Mutating a nanobody against a DUF4158 domain-containing protein

The target was a DUF4158 domain-containing protein from Ktedonobacterales: MKCQWEHEELIEHWILSAWDQAQVGNKTGATRLGFAVLLKFFQRKGRFPFFKNEIPGGIISFVATQVGVEPSEYLQYDWQGRTIEYHRALIRKALGFKESSQEDAAHATVAHDRSASARTSR

The starting nanobody, numbered sequentially along its chain: EVKLVESGGGLVQPGGSLRLSCAASGSISNFVLIGWYRQTPGKQRDLVADIFSNGNTKYGDSVKGRFTISRDNTKNTVYLQMNSLKPEDTAVYYCYGVANSLRRYWGQGTQVTVSS

Backbone model:
């Protein structure tokens, strides 16, 4: 049974705004649900999930209801294909996330400590 | 400013039915989500039902199949039809909403008591 604070998390962070719905566009099925989940996760955490099961089923179901897709379609979203890489790129662009800002931070990090982090933190 | 006002609570026998209303003082088309939760003294709050702007719904496990949430945009009202009521459904029922701005609104609550 979901407790009230789990419902608070869903309401606070996992509702698709009109802008979010526009980004989802005319995608269908697994692609629609997968994209919507990636978009909201990135907005919530500032990164993409490292693996498919990082996202609890309650969140998947909540997002699925909003985009009109069965939650089970999430299982069909290919976590290692070209589609997910394209979706990640679209989301970064739509949210104004610039690679130069990350590169600038990485170059600044070279002045501090880059030996282990640069090789292992990708 | 939008306000949400619940009504329709009361005393009902087990197996009975009751319809709650949540009236918005503004347009409910300005909400991405309107729903109900309930609070029983000494217990955690339960999600009862959500209705989204696209018309899709989501129910808590304990009420699925017995309760139906619906909306009437012309009356700026969301309804909760509660059928096959059980003593375990006794609680204060709160309407809540999330506007397009993502601002949240809460009603005052209405008491539902299921008792023989």
């Amino acid at each position: 049974m979901k407790c009230q604070w789990e419902h608070e998390e869903l309401i606070e962070h996992w509702i698709l705004s009109a802008w979010d719905q526009a980004q989802v566009g005319n995608k269908t099925g697994a692609t629609r649900l997968g994209f919507a989940v990636l978009l909201k996760f990135f907005q919530r955490k500032g990164r993409f999930p490292f693996f498919k099961n990082e996202i609890p089923g309650g969140i998947i179901s909540f997002v699925a209801t909003q985009v009109g897709v069965e939650p089970s379609e999430y299982l069909q979203y290919d976590w290692q294909g070209r589609t997910i890489e394209y979706h990640r790129a679209l989301i970064r662009k739509a949210l104004g996330f610039k690679e130069s800002s990350q590169e600038d931070a990485a170059h600044a990090t070279v002045a501090h400590d880059r030996s282990a982090s640069a090789r292992t933190s990708r | 400013e939008v306000k949400l006002v619940e009504s329709g609570g009361g005393l009902v026998q087990p197996g009975g039915s009751l319809r709650l209303s949540c009236a918005a003082s503004g347009s409910i088309s300005n909400f991405v989500l309107i729903g109900w939760y309930r609070q029983t003294p000494g217990k955690q709050r339960d999600l009862v039902a959500d209705i989204f702007s696209n018309g899709n719904t989501k129910y808590g496990d304990s009420v699925k199949g017995r309760f139906t949430i619906s909306r009437d945009n012309t009356k700026n009202t969301v309804y909760l039809q509660m059928n096959s009521l059980k003593p375990e459904d006794t609680a204060v029922y709160y309407c809540y909403g999330v506007a397009n701005s993502l601002r949240r609104y809460w009603g005052q609550g209405t008491q539902v008591t299921v008792s023989s």

All structures, and all verdicts on whether a mutation strengthened, weakened or maintained binding, came from computation rather than measurement.

The first candidate carried F52L, in the nanobody's CDR2, and was predicted to diminish binding greatly. F52 had rested against F62, T65 and Q66 on a target helix, and with leucine the model could not place the binder reliably. Leucine is hydrophobic too, but probably could not cover that surface as a flat aromatic ring did. The starting design was retained.

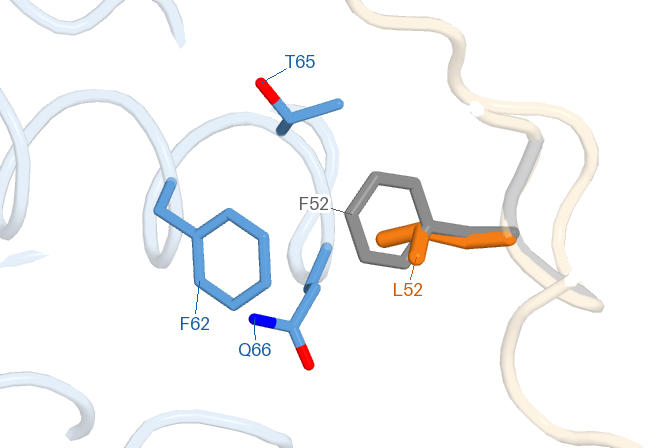
F52L near F62, T65 and Q66, with the variant laid onto the earlier pose, the old side chain in gray, the new one in orange and target residues in blue. Here and below, any dashes link polar atoms that lie close in one sampled model; the description keeps to bonds found in a majority of the models.

With V32W, in CDR1, predicted affinity was far lower. The valine had touched I15 in a target loop, whereas the tryptophan candidate had no dependable docked arrangement. The indole may have been too bulky for the space beside that loop, and the mutation was dropped.

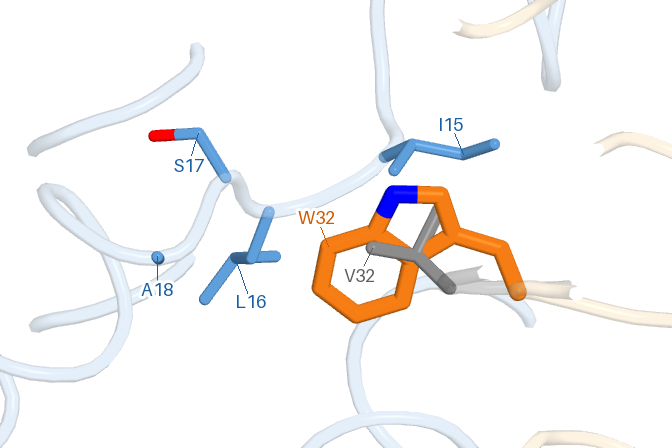
V32W with target residues I15, L16, S17 and A18.

Y96L, at the base of CDR3, was predicted to boost binding greatly. The tyrosine had lain against the target's H7 and I11, while leucine kept only I11. Elsewhere, binder R104 lost its packing with I11, but binder N100 came against target A18 and formed a backbone-to-backbone hydrogen bond with it. A smaller aliphatic side chain suited the nonpolar I11 and may have let CDR3 settle into a better position. This became the best design so far, and subsequent candidates inherited L96.

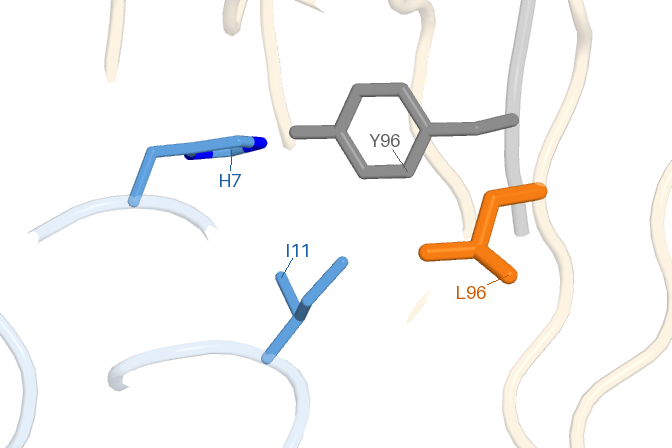
Y96L with target residues H7 and I11.

L102I, further along CDR3, made the nanobody much less likely to bind, by the model, and was set aside. Both side chains contacted the target's I15 and S17, so the contacts did not explain the loss. Isoleucine branches closer to the backbone, which might have disturbed the shape of the loop.

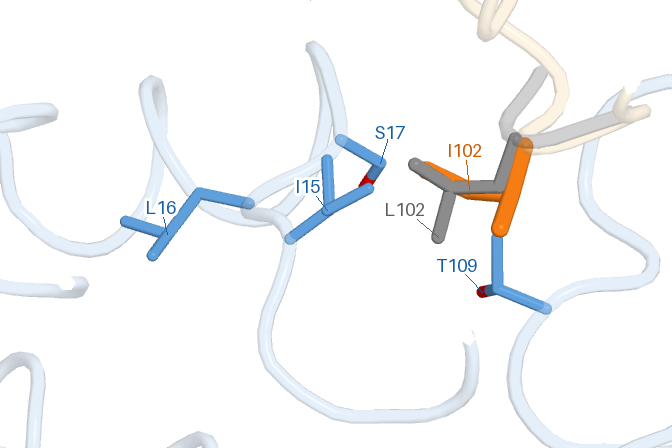
L102I with target residues I15, L16, S17 and T109, the old binder laid onto the new pose.

The CDR2 mutation D50W was expected to hurt binding. The aspartate had only grazed target F62, while tryptophan reached H7, L10, I11 and F62, and binder R104 regained I11. However, the binder lost the contacts of K58 with F62 and L96 with I11, along with the N100 backbone bond to A18. The large ring suited this mostly nonpolar patch but seemed to displace useful interactions. D50 stayed.

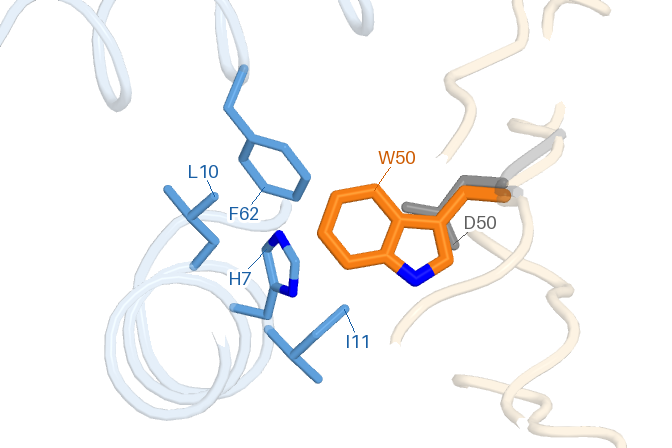
D50W with target residues H7, L10, I11 and F62.

Predicted affinity was lower with K58Q, also in CDR2. The lysine had donated a hydrogen bond to target S61 while lying along F62 and T65, and glutamine retained just the F62 contact. Lysine's longer reach probably let it cover the helix and still deliver a polar tip to the serine, so K58 remained.

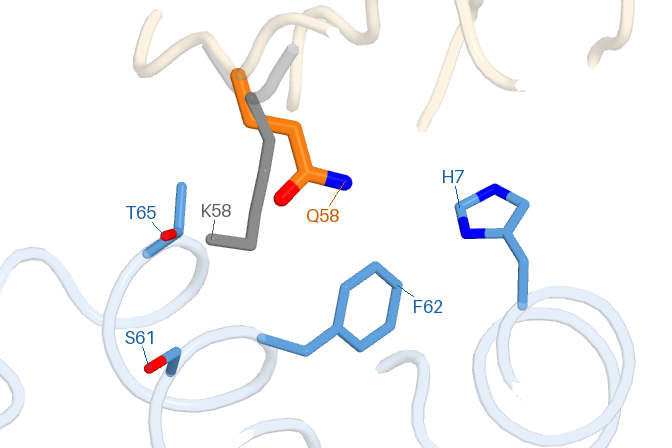
K58Q with target residues H7, S61, F62 and T65.

N56T, nearby in CDR2, was predicted to diminish binding sharply and was discarded. The asparagine had sat against target T65 and hydrogen-bonded to its backbone. With threonine, the binder's placement became uncertain. Threonine can also donate a hydrogen bond, but its hydroxyl lies closer to its own main chain and perhaps could not span the gap.

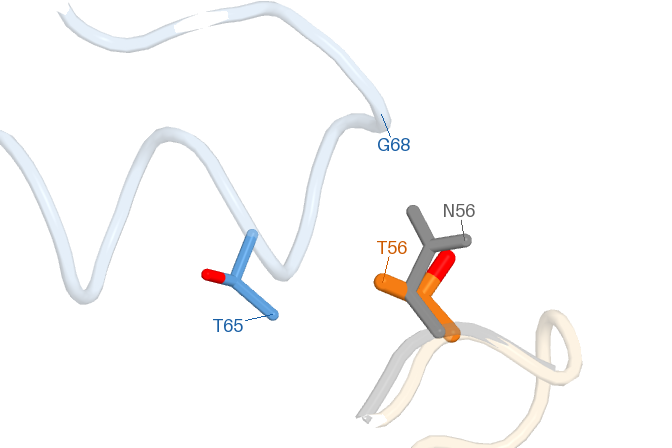
N56T with target residues T65 and G68.

By the model, the F52Y candidate was far less likely to bind than the best design so far. No trustworthy complex emerged to replace the one in which F52 met the target's F62, T65 and Q66. Since tyrosine preserves the ring, aromaticity alone was evidently insufficient, and the extra hydroxyl may have lacked room or a partner. Phenylalanine was kept.

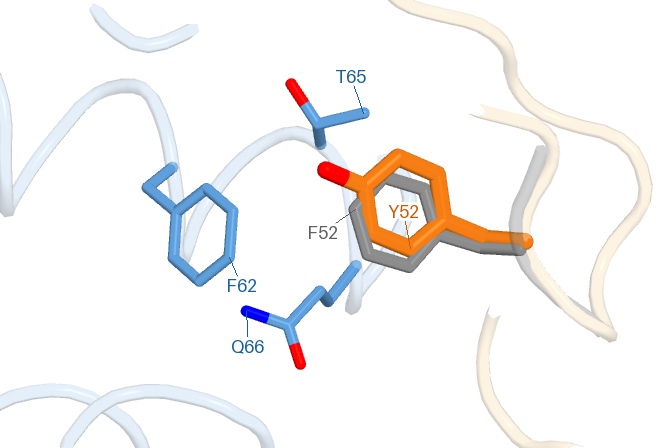
F52Y with target residues F62, T65 and Q66.

V32I, in CDR1, was expected to hurt binding badly. In the best design so far, valine only brushed the target's I15, L16 and A18. Isoleucine made firmer contact with I15, and binder R104 returned to I11, but binder N100 lost both its packing and its backbone bond with A18. Even one added carbon may have shifted the target loop relative to CDR3. The mutation was not adopted.

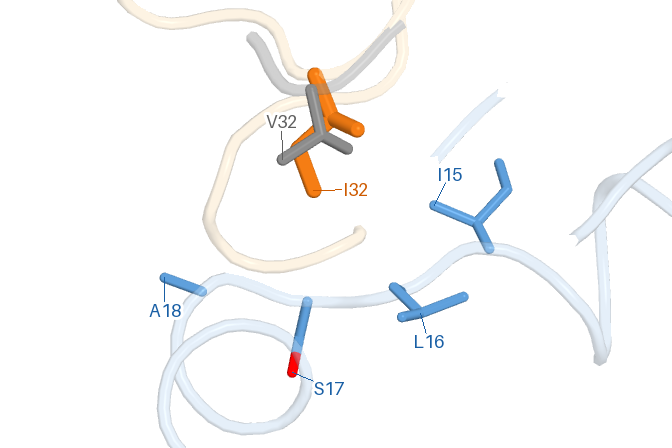
V32I with target residues I15, L16, S17 and A18.

V32M gave a lower predicted affinity and was also left behind. Methionine replaced the valine's light touches with packing against target I15 and S17. Again R104 gained I11 while N100 lost its hold on A18. Flexibility may have made methionine less costly than isoleucine or tryptophan, but every enlargement here had fared worse than valine.

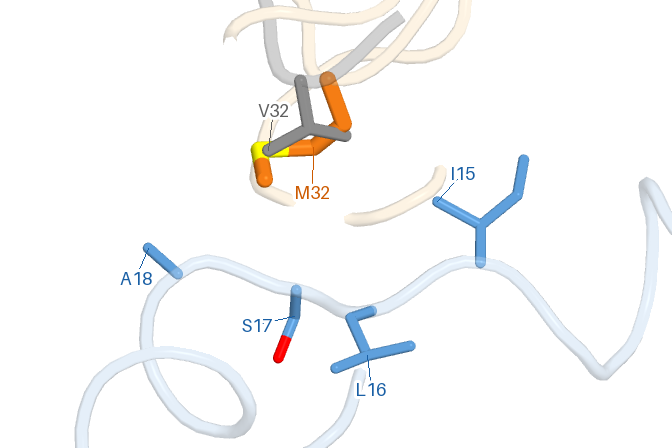
V32M with target residues I15, L16, S17 and A18.

The next candidate, V98W in CDR3, was predicted to diminish binding severely. Valine had contacted target I15, whereas tryptophan lay against I11 and the whole binder shifted. Binder L33 now met I11, and in the framework Y37 touched target Q4 while R45 formed a backbone-to-backbone hydrogen bond with it. The contacts of K58 with F62 and L96 with I11 disappeared. The ring apparently could not fit where valine had, and the new contacts did not compensate. V98 was retained.

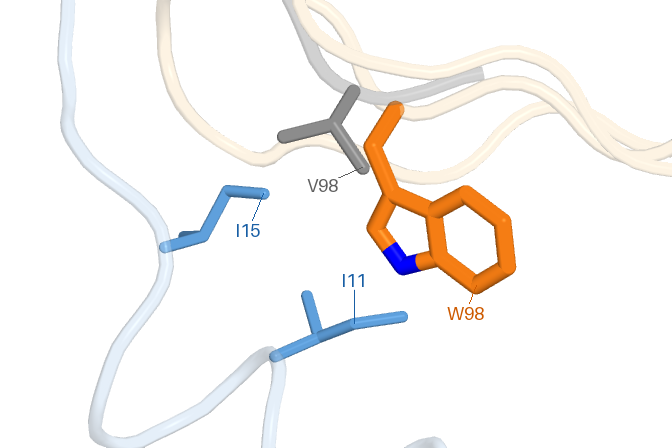
V98W with target residues I11 and I15.

With N56S, in CDR2, the model rated binding as much less likely. Serine made only glancing contact with target T65, without the asparagine's packing or its hydrogen bond to the backbone. Together with the threonine result, this suggested that a short hydroxyl side chain could not stand in for the longer amide. N56 stayed.

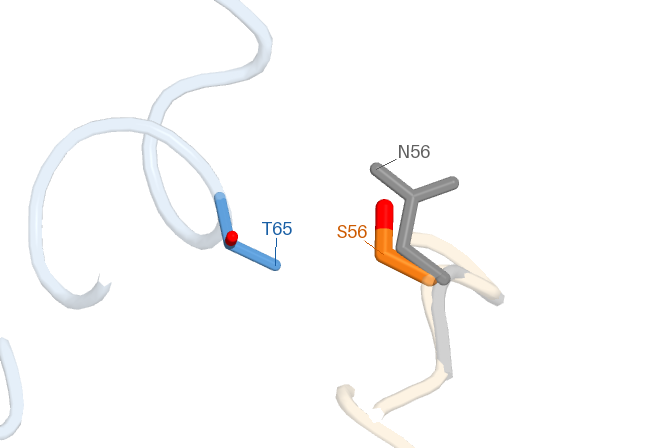
N56S with target residue T65, the old binder laid onto the new pose.

F52L was tried again, now alongside L96, and predicted affinity was far below that of the best design so far. The ring's contacts with target F62, T65 and Q66 once more gave way to an unresolved binding mode. The gain in CDR3 had apparently not made the phenylalanine dispensable, and it was kept.

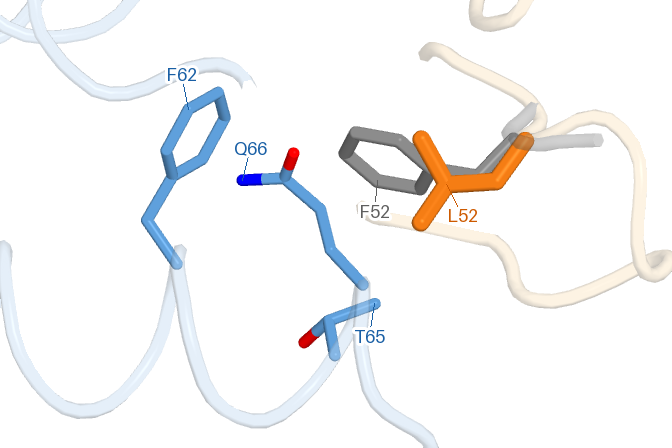
F52L with target residues F62, T65 and Q66, the variant laid onto the earlier pose.

R104L, in CDR3, was expected to hurt binding greatly and was not carried forward. The arginine had lain against target E12 and hydrogen-bonded to the backbones of I11 and E12. The leucine candidate could not be docked with any certainty. Losing a long, positively charged donor beside an acidic residue and backbone carbonyls was a plausible cause.

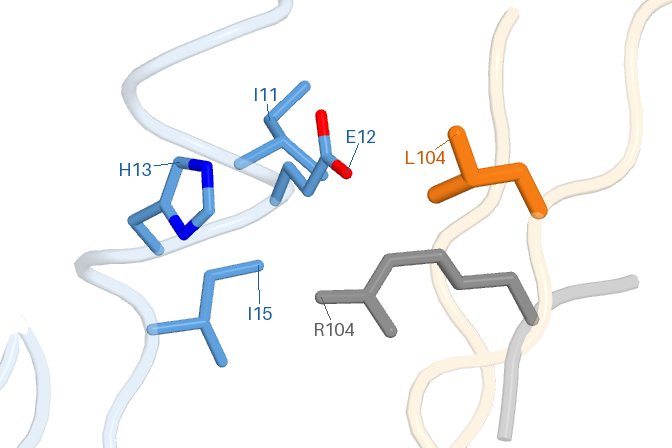
R104L with target residues I11, E12, H13 and I15.

A99S, also in CDR3, was predicted to boost binding. Neither alanine nor serine made a persistent contact with the target, and the only change noted elsewhere was that binder N56 lost its packing with T65. The contacts therefore offered no explanation, although the hydroxyl could have influenced the conformation of CDR3. This candidate, carrying L96 and S99, became the best design so far.

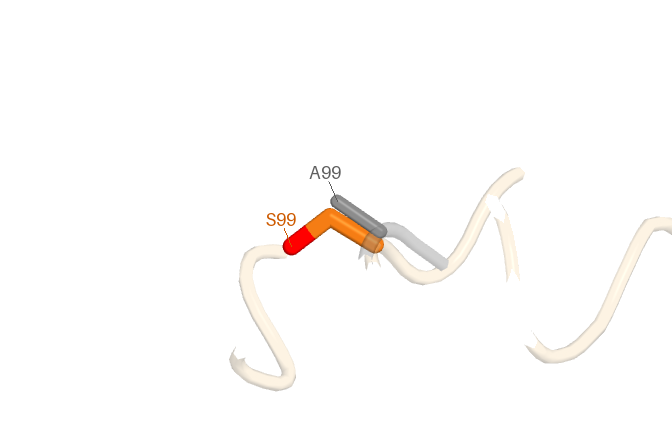
A99S, with no target residue close enough to be drawn.

D50W was repeated on this background, and predicted affinity was essentially unchanged. Tryptophan exchanged the aspartate's faint contact with target F62 for packing against L10, I11 and F62. Binder R104 gained contact with I11 and a salt bridge to target E8, while binder Y37 lost H7. Unlike before, the ring came without a loss at L96 or N100, which may be why it was tolerated. Extra contacts had still brought no predicted gain, so D50 remained.

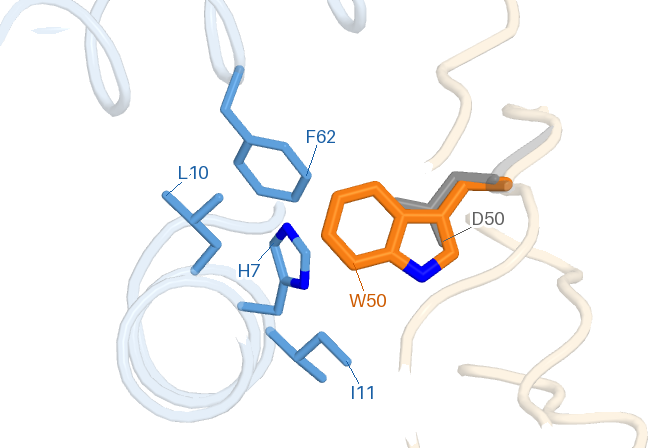
D50W with target residues H7, L10, I11 and F62.

F52K, in CDR2, left the nanobody far less likely to bind, according to the model, and was dropped. Where phenylalanine had covered the target's F62, T65 and Q66, lysine yielded no credible placement. A flexible, charged chain was probably a poor match for this uncharged surface. Like leucine and tyrosine, it seemed unable to reproduce the fit of the plain ring.

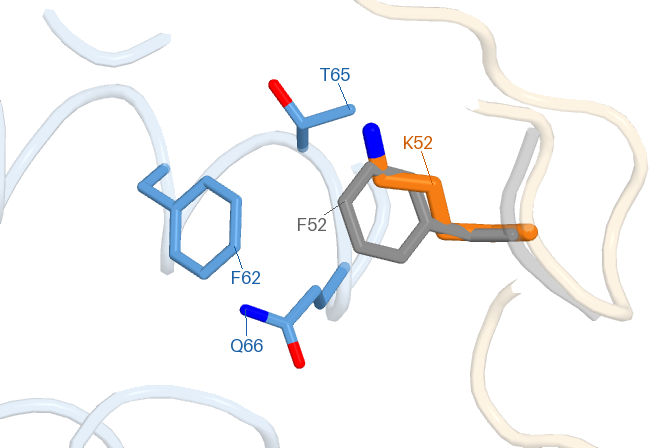
F52K with target residues F62, T65 and Q66.

The CDR1 mutation L33F was predicted to diminish binding substantially. Leucine had nestled against target I15, and with phenylalanine the model settled on no reliable complex. Binder V32, V98 and L102 also gathered around I15, so a wider, rigid ring may have overcrowded the site. L33 was kept.

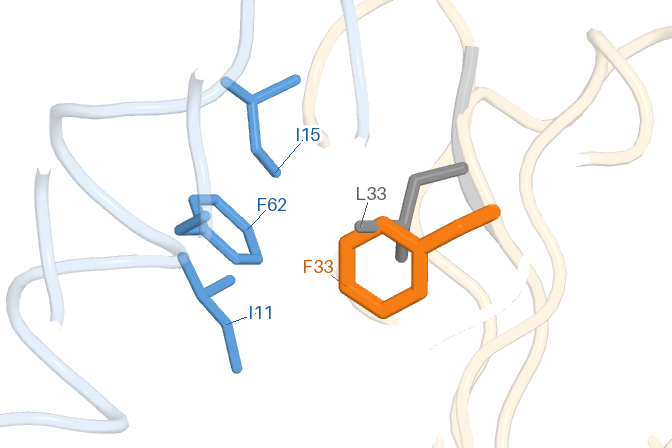
L33F with target residues I11, I15 and F62.

V32S, in CDR1, was expected to help binding. In the best design so far, valine had rested against the target's I15 and S17. Serine gave up that packing and formed a hydrogen bond to the backbone of target L16, while binder R104 lost a salt bridge with E12. Given the results with larger hydrophobic residues, this position seemed better suited to a small polar group that could engage the loop's main chain without crowding it. The mutation was carried forward.

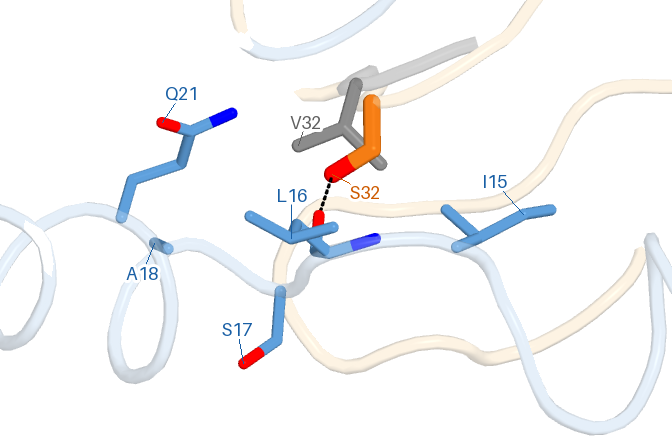
V32S with target residues I15, L16, S17, A18 and Q21.

The best design overall combined V32S, Y96L and A99S, and its predicted affinity was far higher than that of the start, with a confidently modelled interface. Its sequence was: EVKLVESGGGLVQPGGSLRLSCAASGSISNFSLIGWYRQTPGKQRDLVADIFSNGNTKYGDSVKGRFTISRDNTKNTVYLQMNSLKPEDTAVYYCLGVSNSLRRYWGQGTQVTVSS

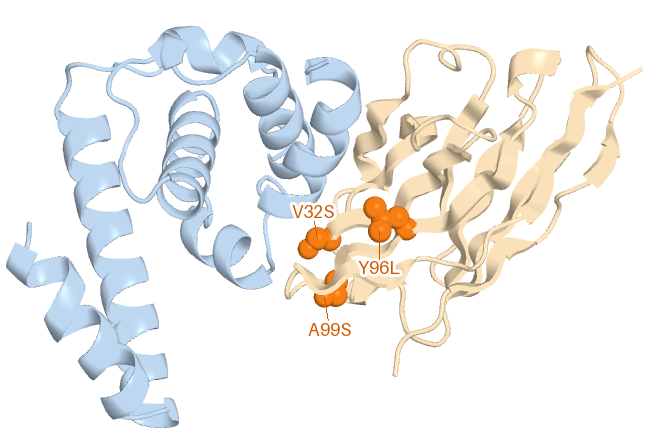
The whole final complex, with the target in pale blue, the binder in pale orange and the side chains that differ from the start as orange spheres.

Against this target, the predictions favored a precise match between CDR2 and the helix bearing S61, F62, T65 and Q66. That meant phenylalanine at binder position 52, an asparagine at 56 to reach the backbone of T65, and a long lysine at 58 to reach S61. Binder N54 added hydrogen bonds to the same helix's backbone, though it was never varied.

Around the target's I11 and I15, the predictions favored aliphatic side chains of moderate size: leucine at binder positions 33, 96 and 102, and valine at 98. Framework residues Y37, Q44 and L47 extended the interface over target I11, Q4 and H7, respectively. From target L16 to A18, backbone hydrogen bonds appeared valuable, supplied by a small serine at binder position 32 and the main chain of N100. Serine was also preferred to alanine at 99, for unclear reasons, and arginine to leucine at 104, although R104 was not among the final design's main contacts.

The predictions argued against extra bulk at binder positions 32, 33 and 98, shorter side chains at 56 and 58, and even conservative swaps such as F52Y and L102I. Tryptophan at 50 was neutral at best. Added hydrophobic contact was generally not favored when it cost the binder its backbone hydrogen bond with target A18 or moved it out of position.